The target is an SH3 domain-containing protein from Flavobacteriaceae.

Target sequence: MKKVIYLLLIISTNIFAQEHIVTAKSGLSIRSKASIESDKIGKLNYGQTVDVLKKTIESFQVIDNNKIISGYWVKIKVDNSNYGYVFNGYLEFKKDYTDYTVAKQFLNAHVRGCILEKRFLTSKNFKEICTKTSEQDFYYEPETGYHISLDNADLILDAQDYPDDGFKISSFDSESEYVILEGIGWESFKVAVKVVNENGIFLVDGSGIINIPLDKRPRR

Starting binder sequence: MDRERLRSVSPLADGLTPALDDGVFRLTRGDRVVAEIPFTAENFPTARRLFARYGVPLVDASDVQ

Modelled complex:
Amino acid sequence: MKKVIYLLLIISTNIFAQEHIVTAKSGLSIRSKASIESDKIGKLNYGQTVDVLKKTIESFQVIDNNKIISGYWVKIKVDNSNYGYVFNGYLEFKKDYTDYTVAKQFLNAHVRGCILEKRFLTSKNFKEICTKTSEQDFYYEPETGYHISLDNADLILDAQDYPDDGFKISSFDSESEYVILEGIGWESFKVAVKVVNENGIFLVDGSGIINIPLDKRPRR
Amino acid sequence: MDRERLRSVSPLADGLTPALDDGVFRLTRGDRVVAEIPFTAENFPTARRLFARYGVPLVDASDVQ
């Protein structure tokens, strides 16, 4: 009687990284150890996604605006060679979350005039729309059929001015491709940005007027 | 919806047991409530001191954000 041994199916490492998004508006400090007494080694931004590697046994409660938030330290991947610990009470898990921090990077690159950085942060579709718009000196708005002149405003900002100190994320809905950015020191200056996943890379697909539905545009 | 609870809280030397329940800090001795304080902006400094005194340090949101 031959013994049949199926060894090929047992050699697997953990192939799932949990997708989490930061829900704290001021961000989430990264610690060197699972302790508030340890060094701060970095910070995650509001609307940023992160890979959680494992849960620790270090549970605790946080007081936030008269609310108790229960959680624990989780180990996260900081980069290819480094890890750290964050409080998971400000993480939300959902498969296929959008990383909204690219919208902040894009708008800040835009107001600084960083042309190369803007190109790296934008989708193929957004680049094509912007190229066509620049060549013809108007934006065709598919929803209305209108032609919008470049002379009246910066279409990426939907405005004639911009915040000198750049942008931060104002709000997001984790179910939405659209994120609201606001001016630092000018919080009433709001811009909607569309973010898509293009072959595993989060990129800007719309901003301000460009490829943004009318009902997604903030009031001013 | 799970209730939040103080972790690893034993009766203290004077028989007081601290708890955190539905946004209220509570001290009991046996079955008797000795003190209650809701978490509000007005009471937050006092609640921090009570948690620290009775064995569960209060972590401010600013310490993890």
């Amino acid at each position: 009687m031959k013994k049949v041994i199926y060894l090929l199916l047992i050699i697997s490492t953990n192939i799932f990284a949990q997708e989490h998004i930061v829900t704290a508006k001021s961000g989430l400090s990264i610690r060197s150890k699972a302790s508030i007494e340890s060094d701060k080694i970095g910070k995650l931004n509001y609307g940023q996604t992160v890979d959680v590697l494992k849960k620790t046994i270090e549970s605790f409660q946080v007081i936030d605006n008269n609310k108790i938030i229960s959680g624990y330290w989780v180990k996260i991947k900081v980069d290819n060679s480094n890890y750290g610990y964050v409080f998971n009470g400000y993480l939300e898990f959902k498969k296929d979350y959008t990383d909204y921090t690219v919208a902040k990077q894009f708008l800040n690159a835009h107001v600084r005039g960083c042309i190369l950085e803007k190109r790296f942060l934008t989708s193929k579709n957004f680049k094509e729309i912007c190229t066509k718009t620049s060549e013809q000196d108007f934006y065709y708005e598919p929803e209305t059929g209108y032609h919008i002149s470049l002379d009246n405003a910066d279409l990426i900002l939907d405005a004639q001015d911009y915040p000198d100190d750049g942008f931060k994320i104002s709000s997001f809905d984790s179910e939405s491709e659209y994120v609201i950015l606001e001016g630092i020191g000018w919080e009433s200056f709001k811009v909607a940005v569309k973010v898509v996943n293009e072959n595993g890379i989060f990129l800007v697909d719309g901003s301000g007027i460009i490829n943004i539905p009318l009902d997604k545009r903030p009031r001013r | 919806m799970d209730r939040e609870r103080l972790r690893s809280v034993s009766p203290l030397a004077d028989g007081l047991t601290p708890a955190l329940d539905d946004g209220v800090f509570r001290l009991t001795r046996g079955d008797r409530v000795v003190a209650e304080i809701p978490f509000t902006a007005e009471n937050f400094p006092t609640a921090r001191r009570l948690f620290a005194r009775y064995g569960v340090p209060l972590v401010d949101a600013s310490d993890v954000q």

Nothing here has been assayed: all structures and effects on binding are a model's predictions.

## Trial 1: position 39

Binder phenylalanine 39, in a loop, changes to tyrosine. The starting design has no reliable placement on the target, so its contacts are unknown. The variant ranks about the same and is equally unplaced, so the parent sequence stays.

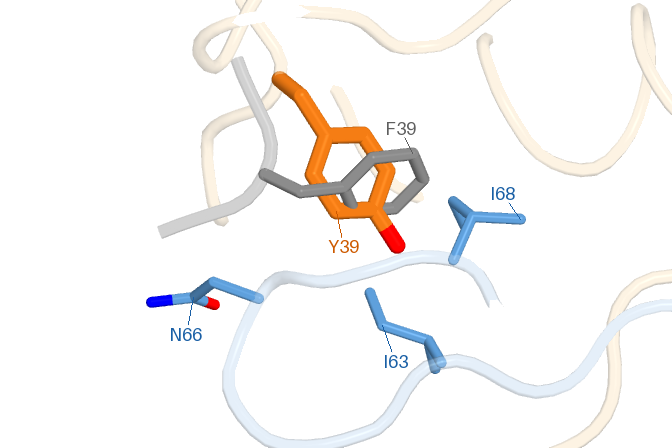
Phenylalanine 39 (gray) to tyrosine (orange), with target Ile63, Asn66 and Ile68 in blue. Only one of the repeated predictions is pictured each time, with dashes for its possible hydrogen bonds; some don't hold up in repeat predictions, and the text doesn't count them.

## Trial 2: position 64

Valine 64, in the binder's tail and also without known contacts, changes to alanine. This ranks lower and is dropped. Neither version docks convincingly, so contacts cannot explain why.

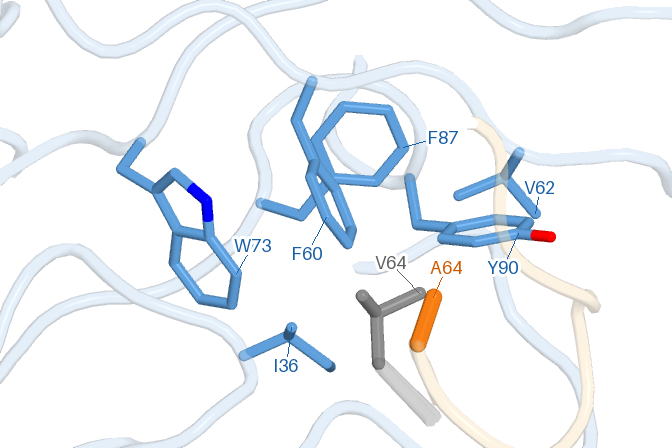
Valine 64 to alanine, with target Phe60, Trp73, Phe87 and Tyr90.

## Trial 3: position 18

Proline 18, in the second strand of the still unplaced binder, changes to leucine. The variant ranks far higher and becomes the parent sequence. It now docks in a defined way, with Leu18 against target Gln61 and Ile68. Leucine probably helps twice, supplying a nonpolar contact and the backbone NH that proline denies a strand.

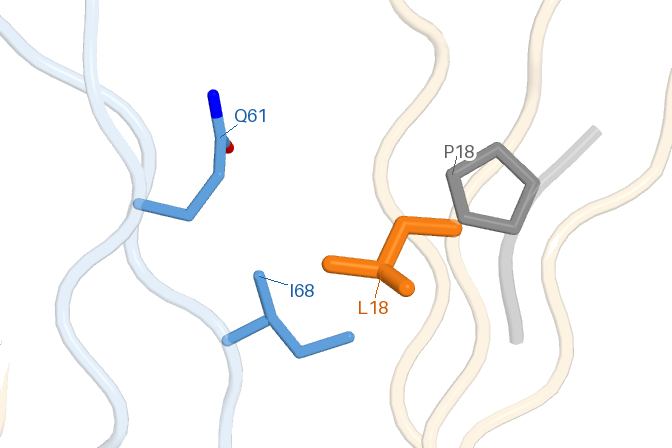
Proline 18 to leucine, with the binders superimposed beside target Gln61 and Ile68.

## Trial 4: position 19

Next along that strand, alanine 19, which grazes target Ile68, changes to isoleucine. The result ranks far lower and is discarded. The binder loses its defined placement. A bulky, branched side chain may disturb the local packing, though so faint a contact explains little.

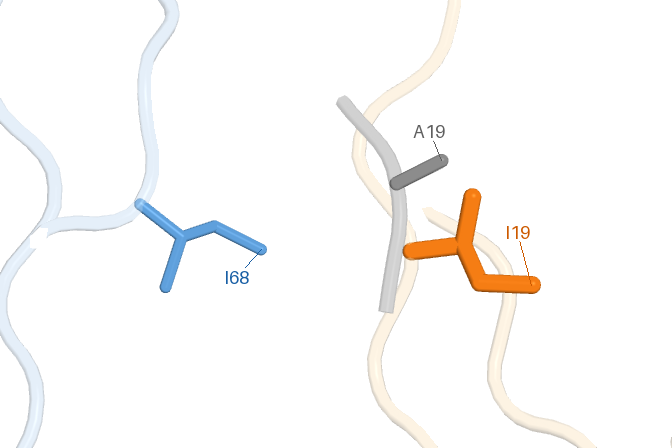
Alanine 19 to isoleucine, with target Ile68.

## Trial 5: positions 39 and 48

Binder phenylalanine 39, resting on target Ile63, changes to methionine, and helical arginine 48, brushing target Ile36, to tyrosine. Together they rank far lower, and neither is kept. No reliable docking remains. Losing the ring against Ile63 could matter, but either mutation may be responsible.

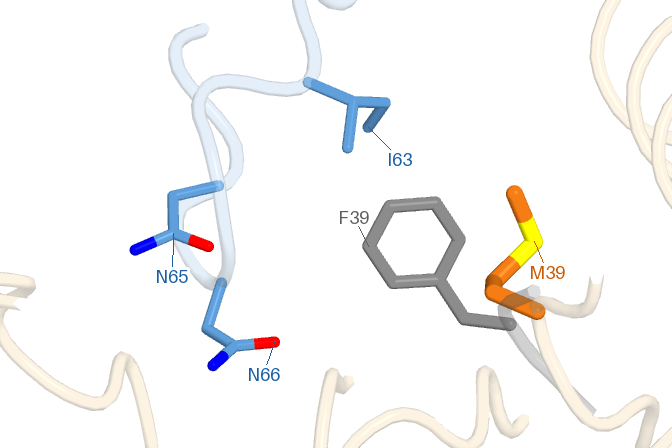
Phenylalanine 39 to methionine, overlaid on the parent complex with target Ile63, Asn65 and Asn66.

## Trial 6: positions 19 and 25

Binder alanine 19, at the edge of target Ile68, changes to glutamate, and phenylalanine 25, a third-strand residue lying on target Ile63, to leucine. The pair ranks higher and joins the parent sequence.

Both new side chains touch those same partners only lightly. Elsewhere, binder Val64 gains contact with target Phe60, binder Phe44 leaves target Ile63, and binder Val59 loses its contact with target Val62 and its backbone hydrogen bond to Ile63. The benefit may come from this resettling, and neither mutation can be credited alone.

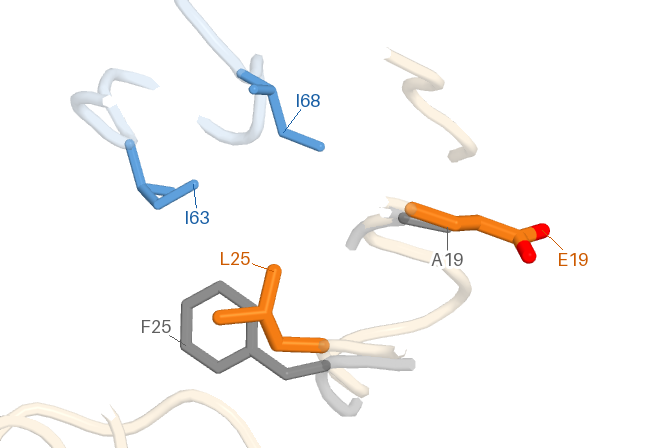
Alanine 19 to glutamate and phenylalanine 25 to leucine, with target Ile63 and Ile68.

## Trial 7: position 61

In the binder's tail, alanine 61, which sits against target Asp64, changes to valine. It ranks lower and is set aside. Valine keeps that contact and the tail gains others, but binder Leu18 leaves target Gln61, and binder Pro57 leaves target Phe60 and alters its hydrogen bonding to Gln61. The branched side chain may push the tail out of line.

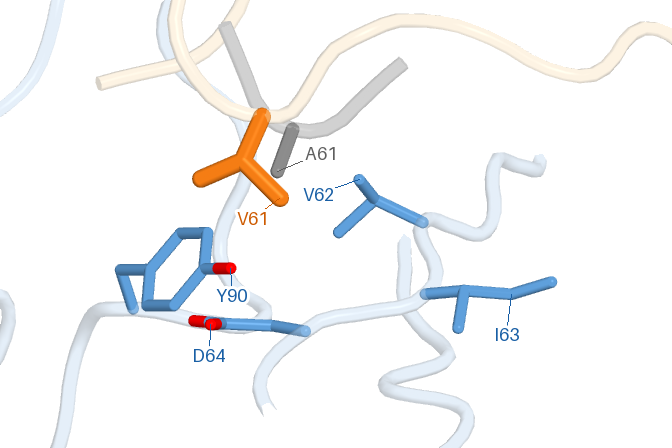
Alanine 61 to valine, with target Val62, Ile63, Asp64 and Tyr90.

## Trial 8: positions 60 and 61

Binder aspartate 60, which has no consistent partner, changes to alanine, and alanine 61, against target Asp64, to proline. This combination ranks far higher, and both mutations carry forward.

Ala60 skims target Val62, Pro61 lies on target Val62 and Asp64, and binder Gln65 reaches target Ala24. Proline may hold the tail in a suitable shape, while removing a negative charge near Asp64 may ease repulsion. Their shares cannot be separated.

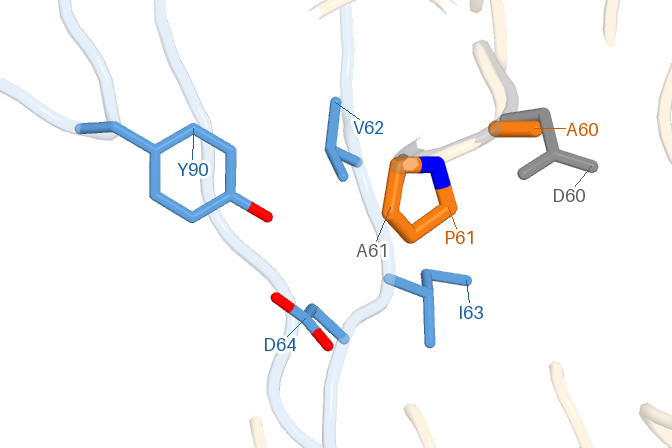
Aspartate 60 to alanine and alanine 61 to proline, with target Val62 and Asp64.

## Trial 9: positions 56 and 63

Binder valine 56 and aspartate 63 both change to alanine. Val56 just reaches target Gln61, while Asp63 contacts target Ile36 and makes a backbone hydrogen bond to target Arg31. The variant ranks far lower and is dropped. Its placement becomes uncertain, perhaps because one or both original side chains steady the tail.

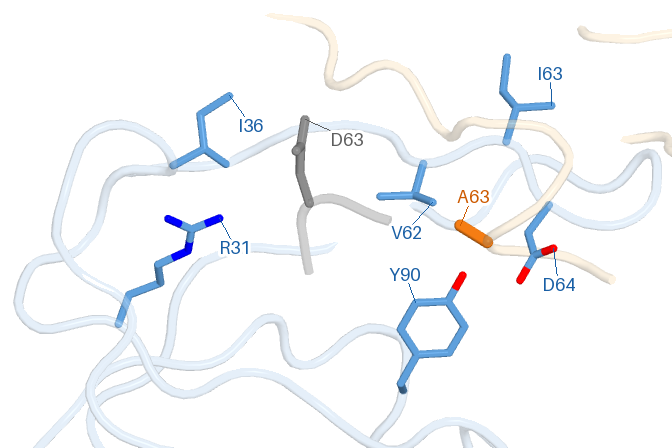
Aspartate 63 to alanine, overlaid on the parent complex with target Arg31 and Ile36.

## Trial 10: positions 18 and 20

Binder leucine 18 changes to tyrosine and leucine 20 to lysine. Both leucines touch target Ile68, with Leu18 also on target Gln61 and Leu20 on target Asn66. Ranking far lower, the pair is rejected. The binder no longer docks reliably, plausibly because a larger ring, a charge or both spoil the nonpolar cover over Ile68.

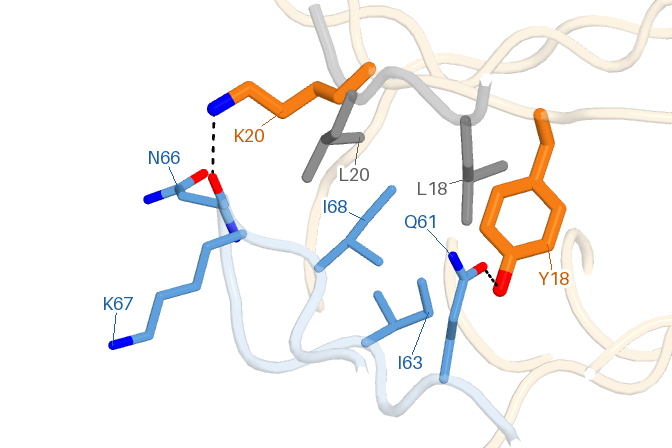
Leucine 18 to tyrosine and leucine 20 to lysine, with target Gln61, Asn66 and Ile68.

## Trial 11: positions 39 and 57

Binder phenylalanine 39, on target Ile63, changes to tyrosine, and proline 57 to threonine. Pro57 leans on target Phe60 and pairs its backbone with that of target Gln61. This ranks lower, leaving the parent sequence in place. Those contacts all persist, and binder Val59 adds one with target Val62, so contacts do not explain the drop. Hydroxyls beside nonpolar partners are one possible cost.

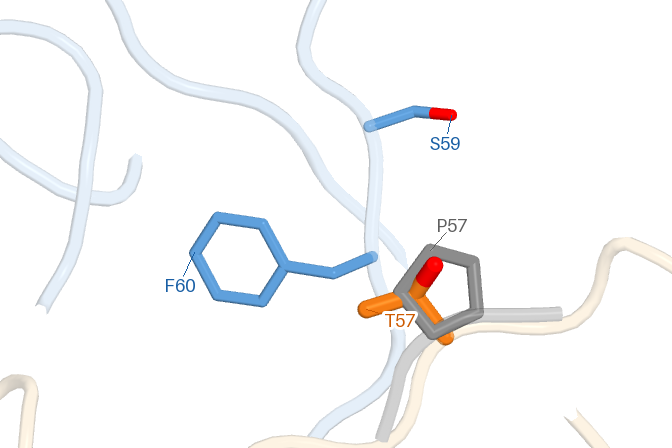
Proline 57 to threonine, with target Ser59 and Phe60.

## Trial 12: positions 63 and 65

Binder aspartate 63, beside target Arg31 and Ile36, changes to glutamate, and glutamine 65 to valine. Gln65 lies against target Ala24 and Tyr90, hydrogen bonds to target Ser26, Asp64 and Tyr90, and makes a backbone hydrogen bond to target Ser29. The variant ranks far lower and is not kept.

Glu63 retains aspartate's contacts, but Val65 keeps only the Ser29 bond and the Tyr90 packing. The binder shifts, pulling its Ser8 and Ser10 off target Ile68. Losing glutamine's polar network is a likely cause, though it is not tested alone.

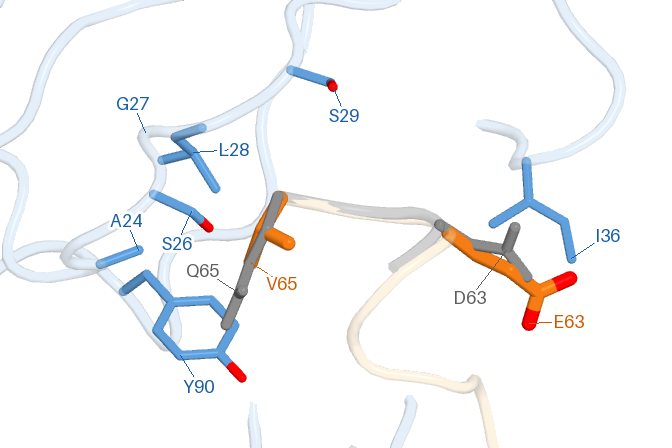
Aspartate 63 to glutamate and glutamine 65 to valine, with target Ala24, Ser26, Ser29, Ile36 and Tyr90.

## Trial 13: position 59

Binder valine 59, which touches target Ile36 and Phe60 and pairs with the backbone of target Gln61, changes to methionine. The two rank about level, so valine stays. Methionine makes the same contacts, suggesting room for more than one nonpolar shape.

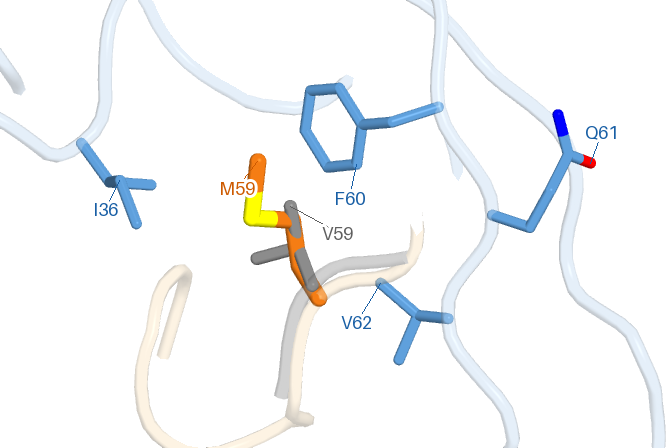
Valine 59 to methionine, with target Ile36, Phe60 and Gln61.

## Trial 14: position 12

Leucine 12, in the binder's first strand and in faint contact with target Gln61 and Ser70, changes to threonine. The mutation ranks far lower and is discarded. Thr12 has no lasting target contact. That small loss hardly explains the fall, so leucine may also support the binder's own fold.

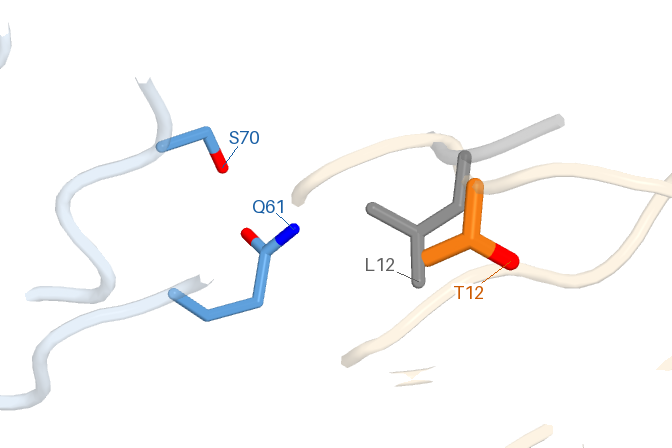
Leucine 12 to threonine, with target Gln61 and Ser70.

## Trial 15: positions 25 and 57

Binder leucine 25, on target Ile63, returns to phenylalanine, and proline 57, on target Phe60 and Gln61, changes to valine. The result ranks far lower, and the parent sequence stands. Both positions keep their partners, and binder Val59 and Val64 gain target Val62, so the contacts offer no clear reason. Proline's rigidity may matter, since both variants lacking it rank lower, but each carries a second mutation.

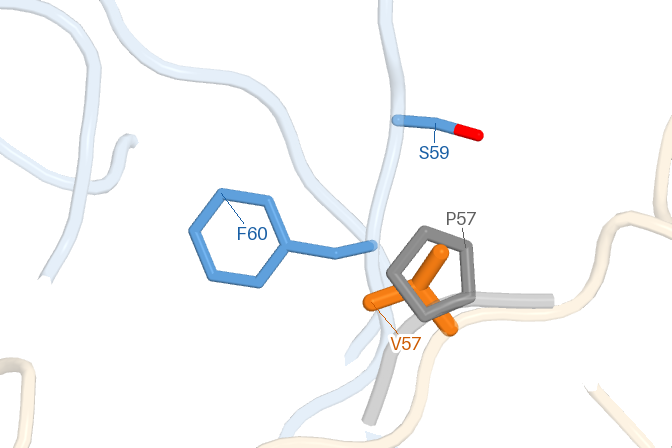
Proline 57 to valine, with target Ser59 and Phe60.

## Trial 16: position 8

Binder serine 8 changes to proline. This first-strand serine touches target Lys67 and hydrogen bonds to the backbone of target Ile68. Proline ranks far lower and is dropped. The binder moves, placing Pro8 on target Asn88 and its Leu6 on target Val52 and Lys55. Proline cannot donate a hydrogen bond and probably distorts the strand.

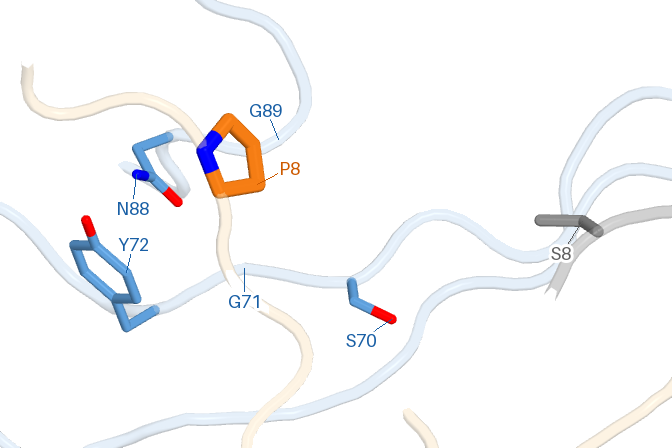
Serine 8 to proline, with the binders superimposed beside target Ser70, Tyr72 and Asn88.

## Trial 17: positions 12 and 64

Binder leucine 12, grazing target Gln61 and Ser70, changes to methionine, and valine 64 to alanine. Val64 nestles among target Phe60, Trp73, Phe87 and Tyr90 and pairs with the backbone of target Ser29. Together the mutations rank far lower and are rejected.

Met12 settles against Gln61, Ala64 reaches only Phe60 and Phe87, and the Ser29 pairing passes to binder Gln65. An underfilled aromatic pocket is the likely cost, consistent with alanine alone in trial 2, though methionine may contribute.

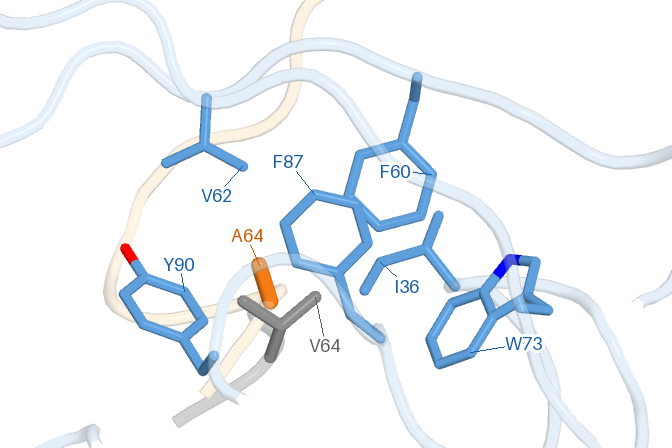
Valine 64 to alanine, with target Phe60, Trp73, Phe87 and Tyr90.

## Trial 18: positions 8 and 10

Binder serine 8, at target Lys67 and Ile68, changes to tyrosine, and serine 10 to threonine. Ser10 touches Ile68 and hydrogen bonds to target Ser70. This variant ranks far lower and is not adopted. Tyr8 keeps serine's contacts and adds packing against Ile68, while Thr10 stays on Ile68 but loses the Ser70 bond. That loss or the added bulk could be responsible.

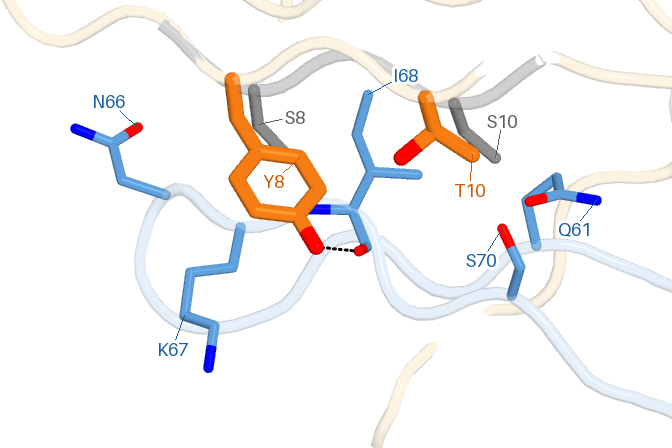
Serine 8 to tyrosine and serine 10 to threonine, with target Lys67, Ile68 and Ser70.

## What the predictions favor

The best design comes from trial 8 and ranks far higher than the start, with a confidently predicted interface. It carries proline 18 to leucine, alanine 19 to glutamate, phenylalanine 25 to leucine, aspartate 60 to alanine and alanine 61 to proline.

Final binder sequence: MDRERLRSVSPLADGLTLELDDGVLRLTRGDRVVAEIPFTAENFPTARRLFARYGVPLVAPSDVQ

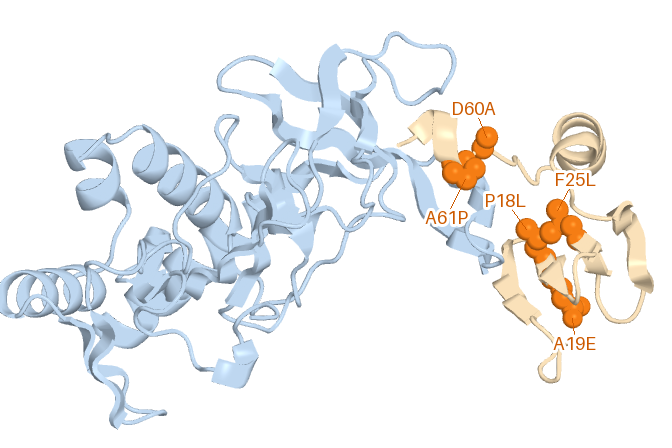
The final complex, with the target pale blue, the binder pale orange and side chains that differ from the start as orange spheres.

The predictions favor a binder that holds two neighboring surfaces. On one, nonpolar side chains cover the target's isoleucines: binder Leu18 and Leu20 on Ile68, and binder Leu25 and Phe39 on Ile63. Beside them, the binder's small Ser8 and Ser10 supply hydrogen bonds, and position 12 prefers leucine to threonine.

On the other, the binder's tail pairs with target Gln61 through the backbones of Pro57 and a nonpolar residue at 59, either valine or methionine. It continues through Ala60, Pro61 and Asp63, fills the target's aromatic pocket with Val64, and ends in the hydrogen-bonding amide of Gln65.

For predicted binding, avoid proline at binder strand positions 8 and 18, isoleucine at 19, valine at 61 and alanine at 64. Replacing binder Leu20, Pro57, Asp63 or Gln65 also looks costly, although that evidence comes only from paired mutations.